The target is a ubiquitin-like domain-containing protein from Caenorhabditis, possibly just one domain of it. Its site combines an acidic patch (E20, D78, D79, E80, E82), a hydrophobic surface (C56, M58, V63, I84, I86) and a loop through N60 and G61.

Target: MSTPVPSPMDPLNRIIINVEGLGNFAEKYLFHPDLSIAKLLIRVACDLGRPLEHLCFMFNGIVIEGTETPNELGIKYDDEIEVILIYKRPVAIK

Starting antibody Fv: VH: DVQLQESGPSLVKPSQTLSLTCSVTGDSITRGRWSWIRKFPGNRLEYMGYVSRRDRTYYNPSLKSRISITRDTSKNQYYLDLNSVTTEDTATYYCANLSRFYWGQGTLVTVSA VL: DIVLTQSPATLSVTPGNSVSLSCRASQSIRFFLHWYQQKSHESPRLLIKYTNQLESGIPSRFSGSGSGTDFTLSINSVETEDFGMYFCQQRYTQNTTFGGGTKLEIK

Co-folded model of the target and the binder:
Amino acid sequence: MSTPVPSPMDPLNRIIINVEGLGNFAEKYLFHPDLSIAKLLIRVACDLGRPLEHLCFMFNGIVIEGTETPNELGIKYDDEIEVILIYKRPVAIK
Amino acid sequence: DVQLQESGPSLVKPSQTLSLTCSVTGDSITRGRWSWIRKFPGNRLEYMGYVSRRDRTYYNPSLKSRISITRDTSKNQYYLDLNSVTTEDTATYYCANLSRFYWGQGTLVTVSA
Amino acid sequence: DIVLTQSPATLSVTPGNSVSLSCRASQSIRFFLHWYQQKSHESPRLLIKYTNQLESGIPSRFSGSGSGTDFTLSINSVETEDFGMYFCQQRYTQNTTFGGGTKLEIK
Repeated sequence: MSTPVPSPMDPLNRIIINVEGLGNFAEKYLFHPDLSIAKLLIRVACDLGRPLEHLCFMFNGIVIEGTETPNELGIKYDDEIEVILIYKRPVAIK
Repeated sequence: DVQLQESGPSLVKPSQTLSLTCSVTGDSITRGRWSWIRKFPGNRLEYMGYVSRRDRTYYNPSLKSRISITRDTSKNQYYLDLNSVTTEDTATYYCANLSRFYWGQGTLVTVSA
Repeated sequence: DIVLTQSPATLSVTPGNSVSLSCRASQSIRFFLHWYQQKSHESPRLLIKYTNQLESGIPSRFSGSGSGTDFTLSINSVETEDFGMYFCQQRYTQNTTFGGGTKLEIK
């Protein structure tokens, strides 16, 4: 009996993280699980063409604050993060 | 347009397993979180849990020993199994994607002898 | 789990008057609070998402406000089609929870 094939692994220990939301957005990102997730969120914001402050990210229904790493959040290979558009509250501009 | 449709029996006997199917059209269940919610007589809503990518699940602790939510991506369907039901499980059951605010129309399931 | 307490449980109003429905969370949920309307034999209808974002197709007489633990749904000039149940929902935590509801009924 052969042993089970290990999960796909990047030699640099990176994992695939799926990001989906805003209707049709669905992209895959290769990311190191011990880096600050803020770097991933900034990359997603750039790909969406939106300011980061207009976006909120969630993993398993829990808000990602941005200071965490994928490992701290429990994000594994091929897991999925949800991205949500949050509009700024209306502010009267004078 | 995305549509969610519940199907299954409307009458289940106590101690049996309540099994429901949610058929999804217009979107793929390979992404996102796909939930079950129920509404009791008296209009109380209870979140039951979800299934998502990599078959990750979350179950309401109040149901954890009795509930199973699974999916079949080839049929674009996901399922609720609730074991050992009693009359207190009588409710209208909804499938939903709460991230995208999609709800099925609901199906009343009555548990009685 | 986060408990959402809605008040009042029942609100009787004459059409044309304005009302406010309260939802209070047992701990901060920031702005992750949604409001639904549910009429008999229908599925919940989203009114307001993320505290104050009016859903497309919902009349502008509906509005939402609040933050943290205290949230309000306001209905200006209630119309006859507005009677029914109203629920708040939080999606700040994995175990999504709902309020007990407020029944809006004709006086």

All structures and binding effects here are computed, and none is measured. H: and L: mark the antibody's heavy and light chains, each numbered sequentially; unprefixed residues are the target's. A script picks the mutations and applies them to the parent, the best design so far.

Design 1 makes H:S99R and L:Q53Y. The serine hydrogen-bonds to E82, and the glutamine grazes L85, I86 and Y87. Predicted binding is far worse, with no reliable pose. Arginine could complement E82, but may be too bulky here.

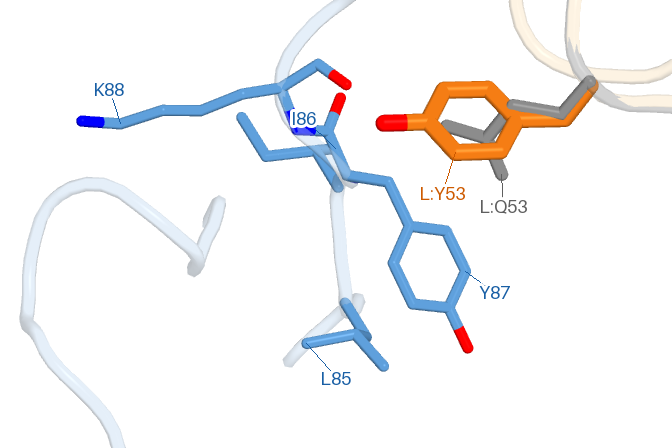
L:Q53Y laid onto the parent's pose near L85 to K88, with the old side chain gray, the new one orange and target residues blue. These views use one predicted model apiece and draw its polar contacts as dashes; the text counts only contacts that most of the models share.

Design 2 pairs H:R54S with L:Q94R. H:R54 forms a salt bridge with D79 and a hydrogen bond to the Y77 backbone, while L:Q94 bonds to the N60 backbone. The design is predicted to bind worse. Its pose is uncertain, though serine plainly cannot supply that salt bridge.

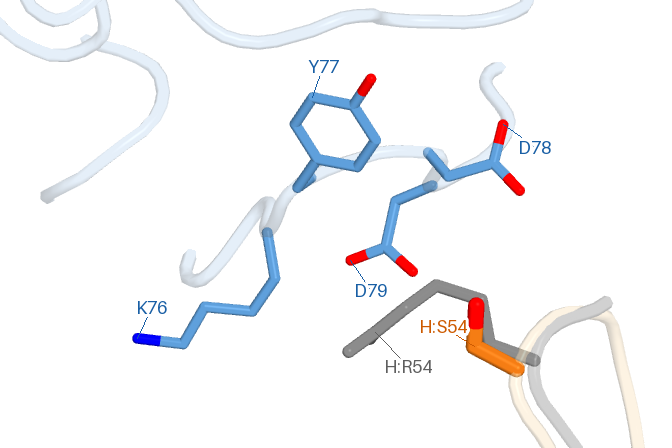
H:R54S beside K76, Y77, D78 and D79.

Design 3 combines H:S99G, L:Q53L and L:T93A, replacing the E82 hydrogen-bond partner and residues that brush L85 to Y87 and G61, respectively. It is predicted to bind much worse. Three polar groups disappear, but without a trustworthy pose the cause stays open.

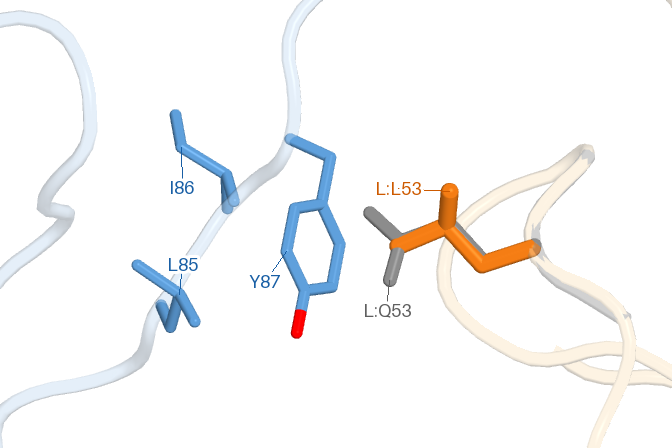
L:Q53L laid onto the parent's pose near L85, I86 and Y87.

In design 4, H:R31W changes a residue skimming E20, A26 and E80, and L:R91Q changes a salt-bridge partner of E82. The prediction is far worse binding, with no settled placement. Removing two positive charges facing acidic residues is a plausible cause.

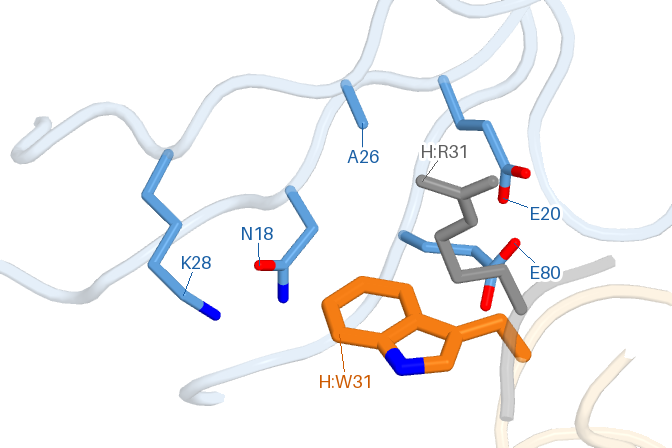
H:R31W near E20, A26 and E80.

Design 5 brings H:R33Q, L:N52Y and L:T96Y. H:R33 also pairs with E82; the other two make no steady contact. It is predicted to bind better and becomes the parent. L:Y52 rests against R89, L:Y96 grazes G61, and H:Q33 lightly touches N60 and G61. New aromatic contact may offset the lost bridge, especially as L:R91 still serves E82.

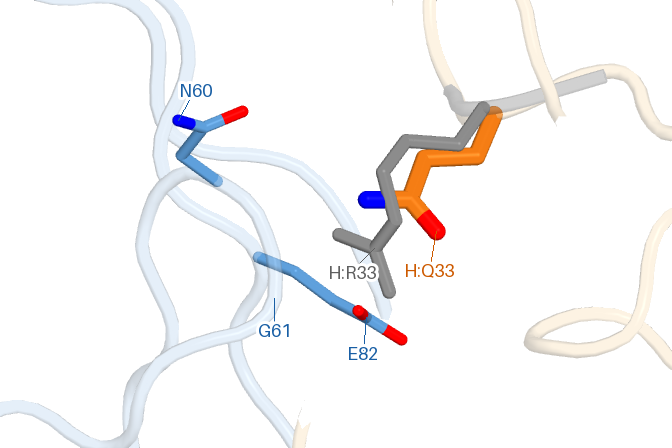
H:R33Q with N60, G61 and E82.

Design 6 carries H:G32S, H:R54S and L:Y50H. H:G32 bonds to E80 through its backbone, H:R54 holds Y77, D78 and D79, and L:Y50 lies against I84. Binding is predicted to be much worse, and no dependable pose emerges. Both the acidic and hydrophobic surfaces may lose support.

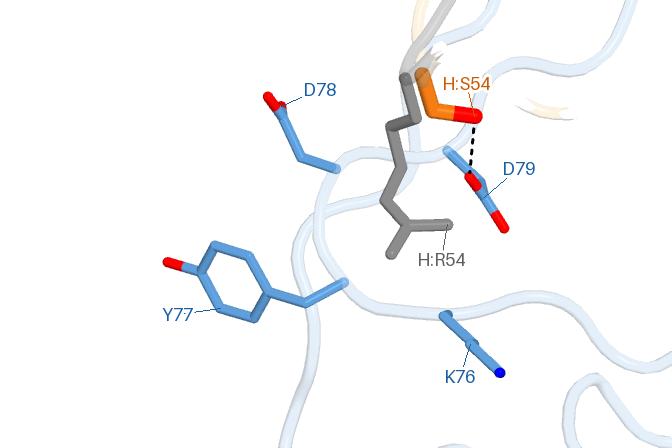
H:R54S next to Y77, D78 and D79.

Design 7 tests H:S99L, at a serine now only brushing E82, with L:Y50L, at the tyrosine on I84. This pair is predicted to bind far worse. L:L50 still meets I84 and H:L99 presses on E82, while heavy-chain contacts with A26, N60 and D78 vanish. A greasy side chain against a carboxylate may be costly.

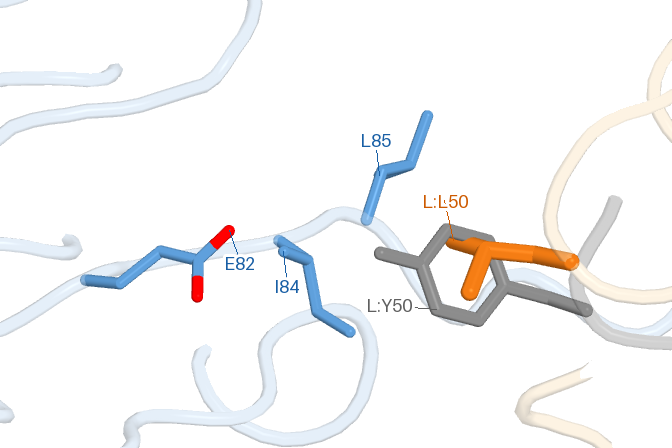
L:Y50L with E82, I84 and L85.

Design 8 introduces H:Y50M, H:R53L and L:R91S. H:Y50 hydrogen-bonds to N60, H:R53 bridges to D78 and E80, and L:R91 to E82. Much worse binding is predicted, with the pose unresolved. None of the replacements can form a salt bridge, which probably matters on this acidic surface.

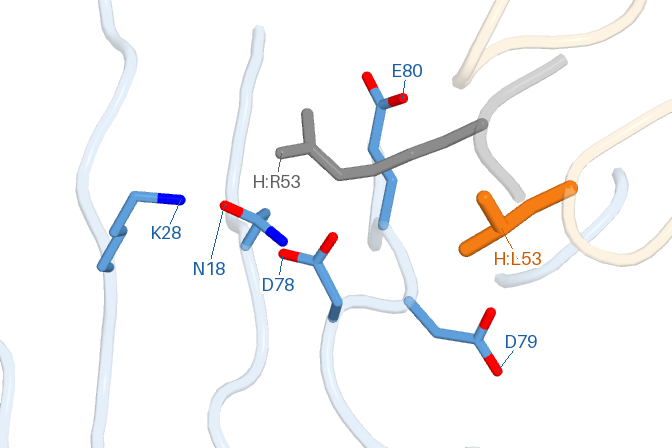
H:R53L near K28, D78 and E80.

Design 9 makes H:R54M, L:F32V and L:Y50G, at residues contacting Y77 to D79, C56 and V63, and I84, respectively. It is predicted to bind far worse. All three replacements only graze the target. A few contacts appear elsewhere, apparently too little to offset the lost charge and hydrophobic bulk.

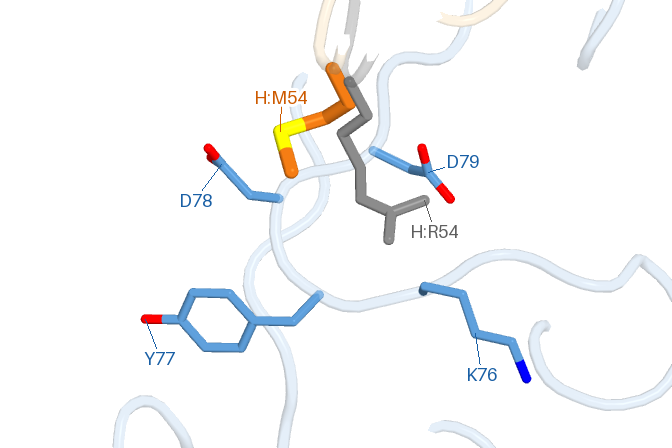
H:R54M beside Y77, D78 and D79.

Design 10 combines H:R31D, L:F32Y and L:Y96K. The old residues lie on A26, pack against C56 and V63, and skim G61, respectively. Predicted binding is again much worse, without a credible pose. Aspartate near E20, or a hydroxyl on the hydrophobic surface, could be responsible.

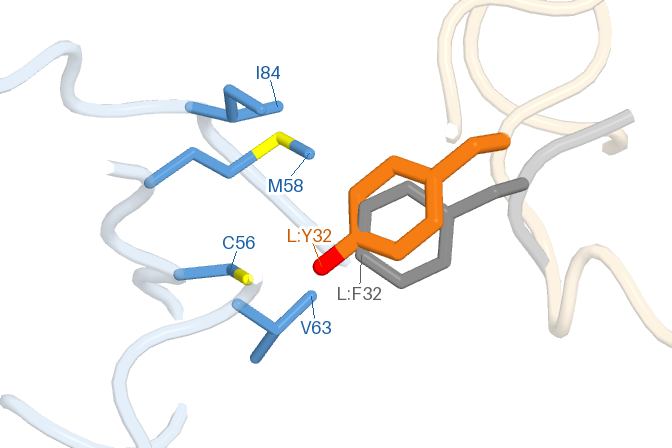
L:F32Y with C56, M58, V63 and I84.

Design 11 pairs L:F32M, at the ring on C56 and V63, with L:Q94R, at the glutamine bonded to N60. The prediction is better binding, so both carry forward. L:M32 lightly touches C56, M58 and V63, and L:R94 lies along N60 and G61. Flexible side chains may fit these surfaces more easily. L:Q94R also appeared in design 2, casting suspicion on H:R54S there.

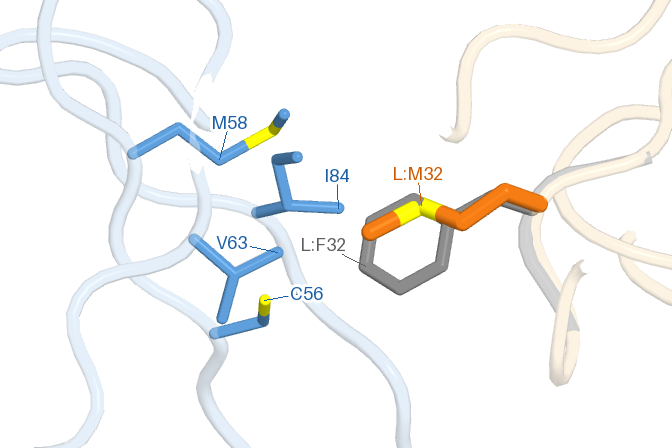
L:F32M with C56, M58, V63 and I84.

Design 12 tries H:R56Y and the reversion L:Y52N. H:R56 bridges to D79 and bonds to the G74 backbone; L:Y52 bonds to the I86 backbone and packs against Y87 and K88. It is predicted to bind worse. H:Y56 hydrogen-bonds to D79, L:N52 hardly reaches K88, and H:Y50 releases N60. A neutral bond may be a poor substitute for the charge pair.

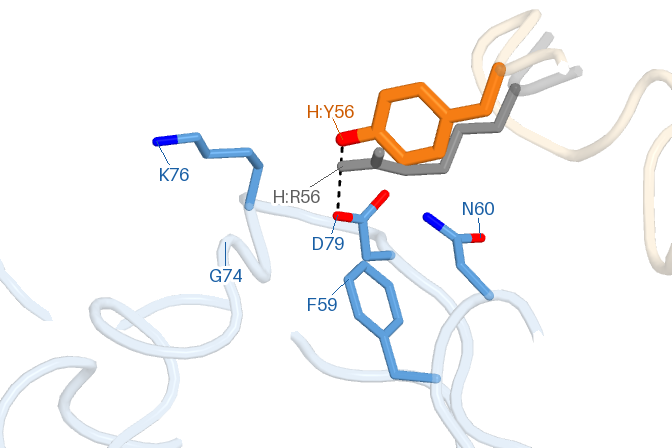
H:R56Y near N60, G74 and D79.

Design 13 makes H:S99G, L:I29V and L:T93N. The serine bonds to E82 in this parent, and the other two lack steady contacts. Predicted to bind better, it becomes the parent. H:G99 grazes E82, L:N93 brushes G61 and I62, and L:V29 stays off the target. These contacts do not explain the gain, but they show that the serine's bond is dispensable here.

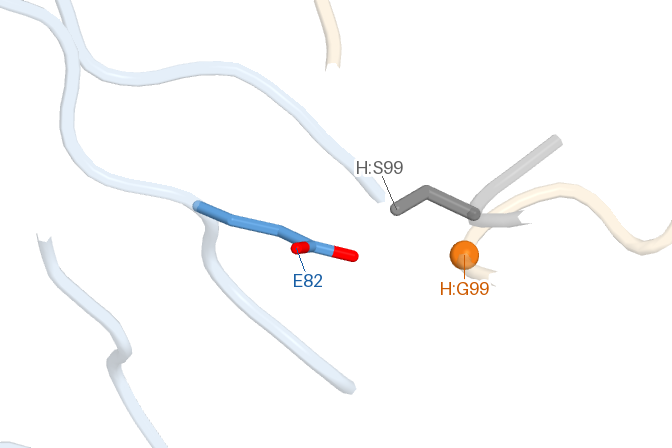
H:S99G beside E82.

Design 14 combines H:T30R, H:R56Y and the reversion L:M32F. H:T30 skims E80, H:R56 holds G74 and D79, and L:M32 brushes C56, M58 and I84. Far worse binding is predicted. H:R30 finds no steady partner, H:Y56 bonds to D79, and L:F32 packs against C56, M58 and V63. H:Y50 lets go of N60, as in design 12, and H:R54 loses Y77, suggesting that H:R56 helps seat its loop.

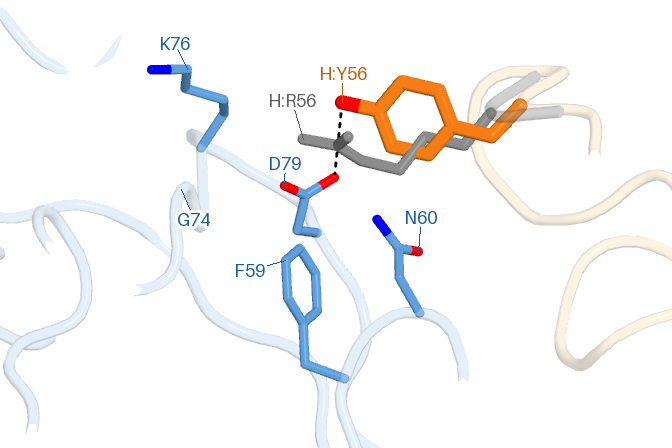
H:R56Y with N60, G74 and D79.

In design 15, L:F31L replaces a ring on C56 and I86, and L:N93Q lengthens a residue grazing G61 and I62. It is predicted to bind better, and both are kept. L:L31 retains I86 and L:Q93 keeps its light contacts. L:M32 now packs against M58 and H:R56 against D79, although L:Y52 loses a bond to the Y87 backbone. The smaller leucine may let its neighbour settle.

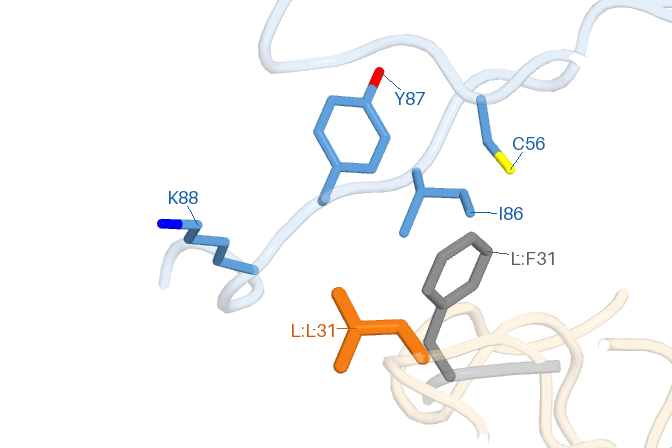
L:F31L near C56 and I86.

Design 16 carries H:G32W, L:R30K and L:Y52T. The old residues supply the backbone bond to E80, a salt bridge with E65, and contacts with K88 and R89, respectively. Predicted binding is worse. H:W32 keeps its bond and adds contact with E20 and G21, but L:K30 and L:T52 both lose hold of the target, which probably outweighs that addition.

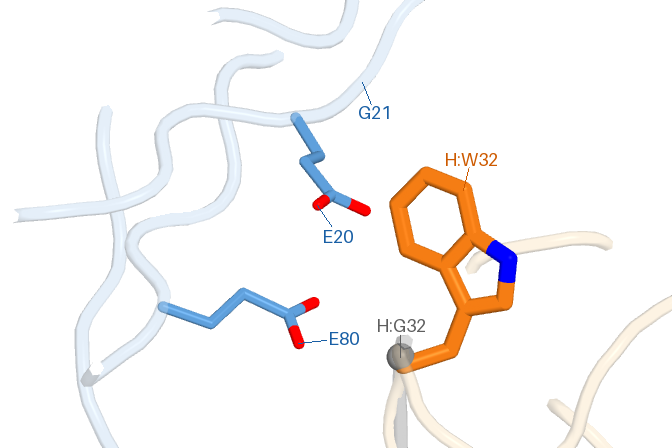
H:G32W with E20, G21 and E80.

Design 17 pairs H:R53V with L:Y96L. The arginine bridges to D78 and rests on E80, close to the like-charged K28; the tyrosine covers G61. The design is predicted to bind worse. H:V53 keeps only E80, L:L96 disengages, and H:R54 loses its D79 bridge. H:R31 picks up E20 and D78, apparently without making up the difference.

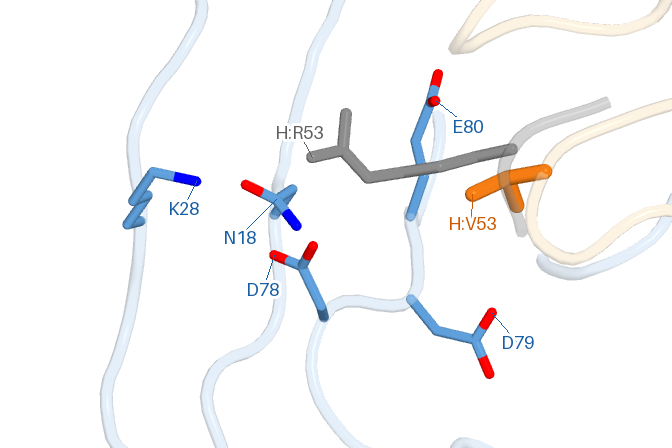
H:R53V near K28, D78, D79 and E80.

Design 18 makes H:R53E, at the same D78 partner, and L:Y50F, at the ring on I84 and I86. It is predicted to bind far worse. L:F50 keeps both contacts, whereas H:E53 sits near the like-charged D79 and the H:G32 bond to E80 breaks. Charge repulsion is the likelier cause.

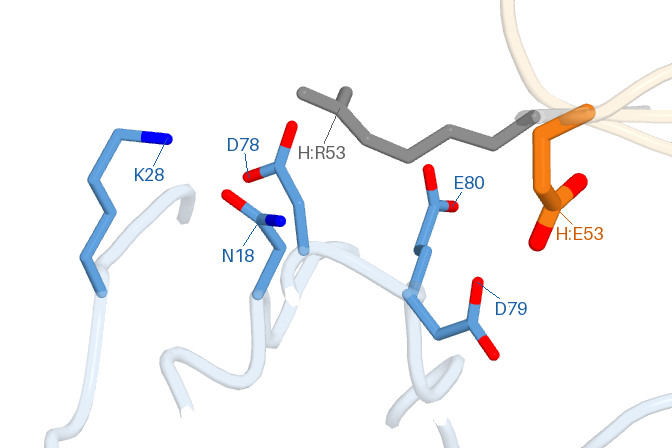
H:R53E near K28, D78, D79 and E80.

Design 15 is the best overall, with a confidently modelled interface, and is predicted to bind far better than the start. It carries H:R33Q, H:S99G, L:I29V, L:F31L, L:F32M, L:N52Y, L:T93Q, L:Q94R and L:T96Y.

Its sequence: VH: DVQLQESGPSLVKPSQTLSLTCSVTGDSITRGQWSWIRKFPGNRLEYMGYVSRRDRTYYNPSLKSRISITRDTSKNQYYLDLNSVTTEDTATYYCANLGRFYWGQGTLVTVSA VL: DIVLTQSPATLSVTPGNSVSLSCRASQSVRLMLHWYQQKSHESPRLLIKYTYQLESGIPSRFSGSGSGTDFTLSINSVETEDFGMYFCQQRYQRNYTFGGGTKLEIK

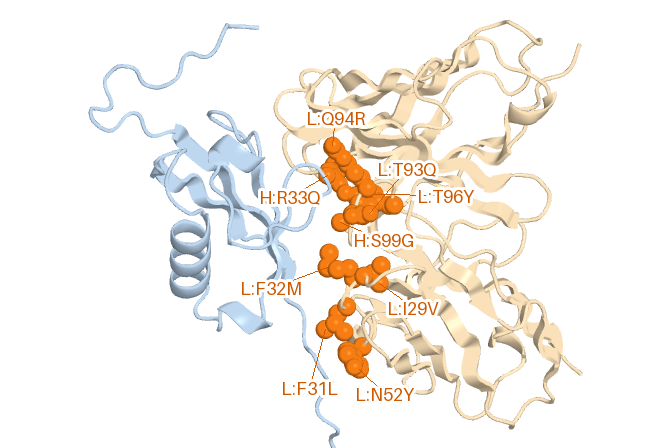
The final complex, with the target pale blue, the binder pale orange and side chains that differ from the start as orange spheres.

No mutation is tested alone, so individual roles remain inferences. The predictions favor arginines facing the acidic residues: H:R53 at D78, H:R54 and H:R56 at D79, L:R91 at E82 and L:R30 at E65. H:R100, never varied, pairs with E20. On the hydrophobic surface they favor medium-sized nonpolar side chains, L:L31 and L:M32, alongside L:Y50. Around the edges they favor long or aromatic side chains able to pack and hydrogen-bond: H:Y50, L:R94 and L:Y96 at N60 and G61, and L:Y52 at K88 and R89.

They disfavor neutralizing or reversing the arginines at H:53, H:54, H:56 and L:91, putting bulk at H:99, and shrinking L:Y50 or L:Y52. Not every charge pair is needed, however, since the best design gives up the H:R33 bridge to E82.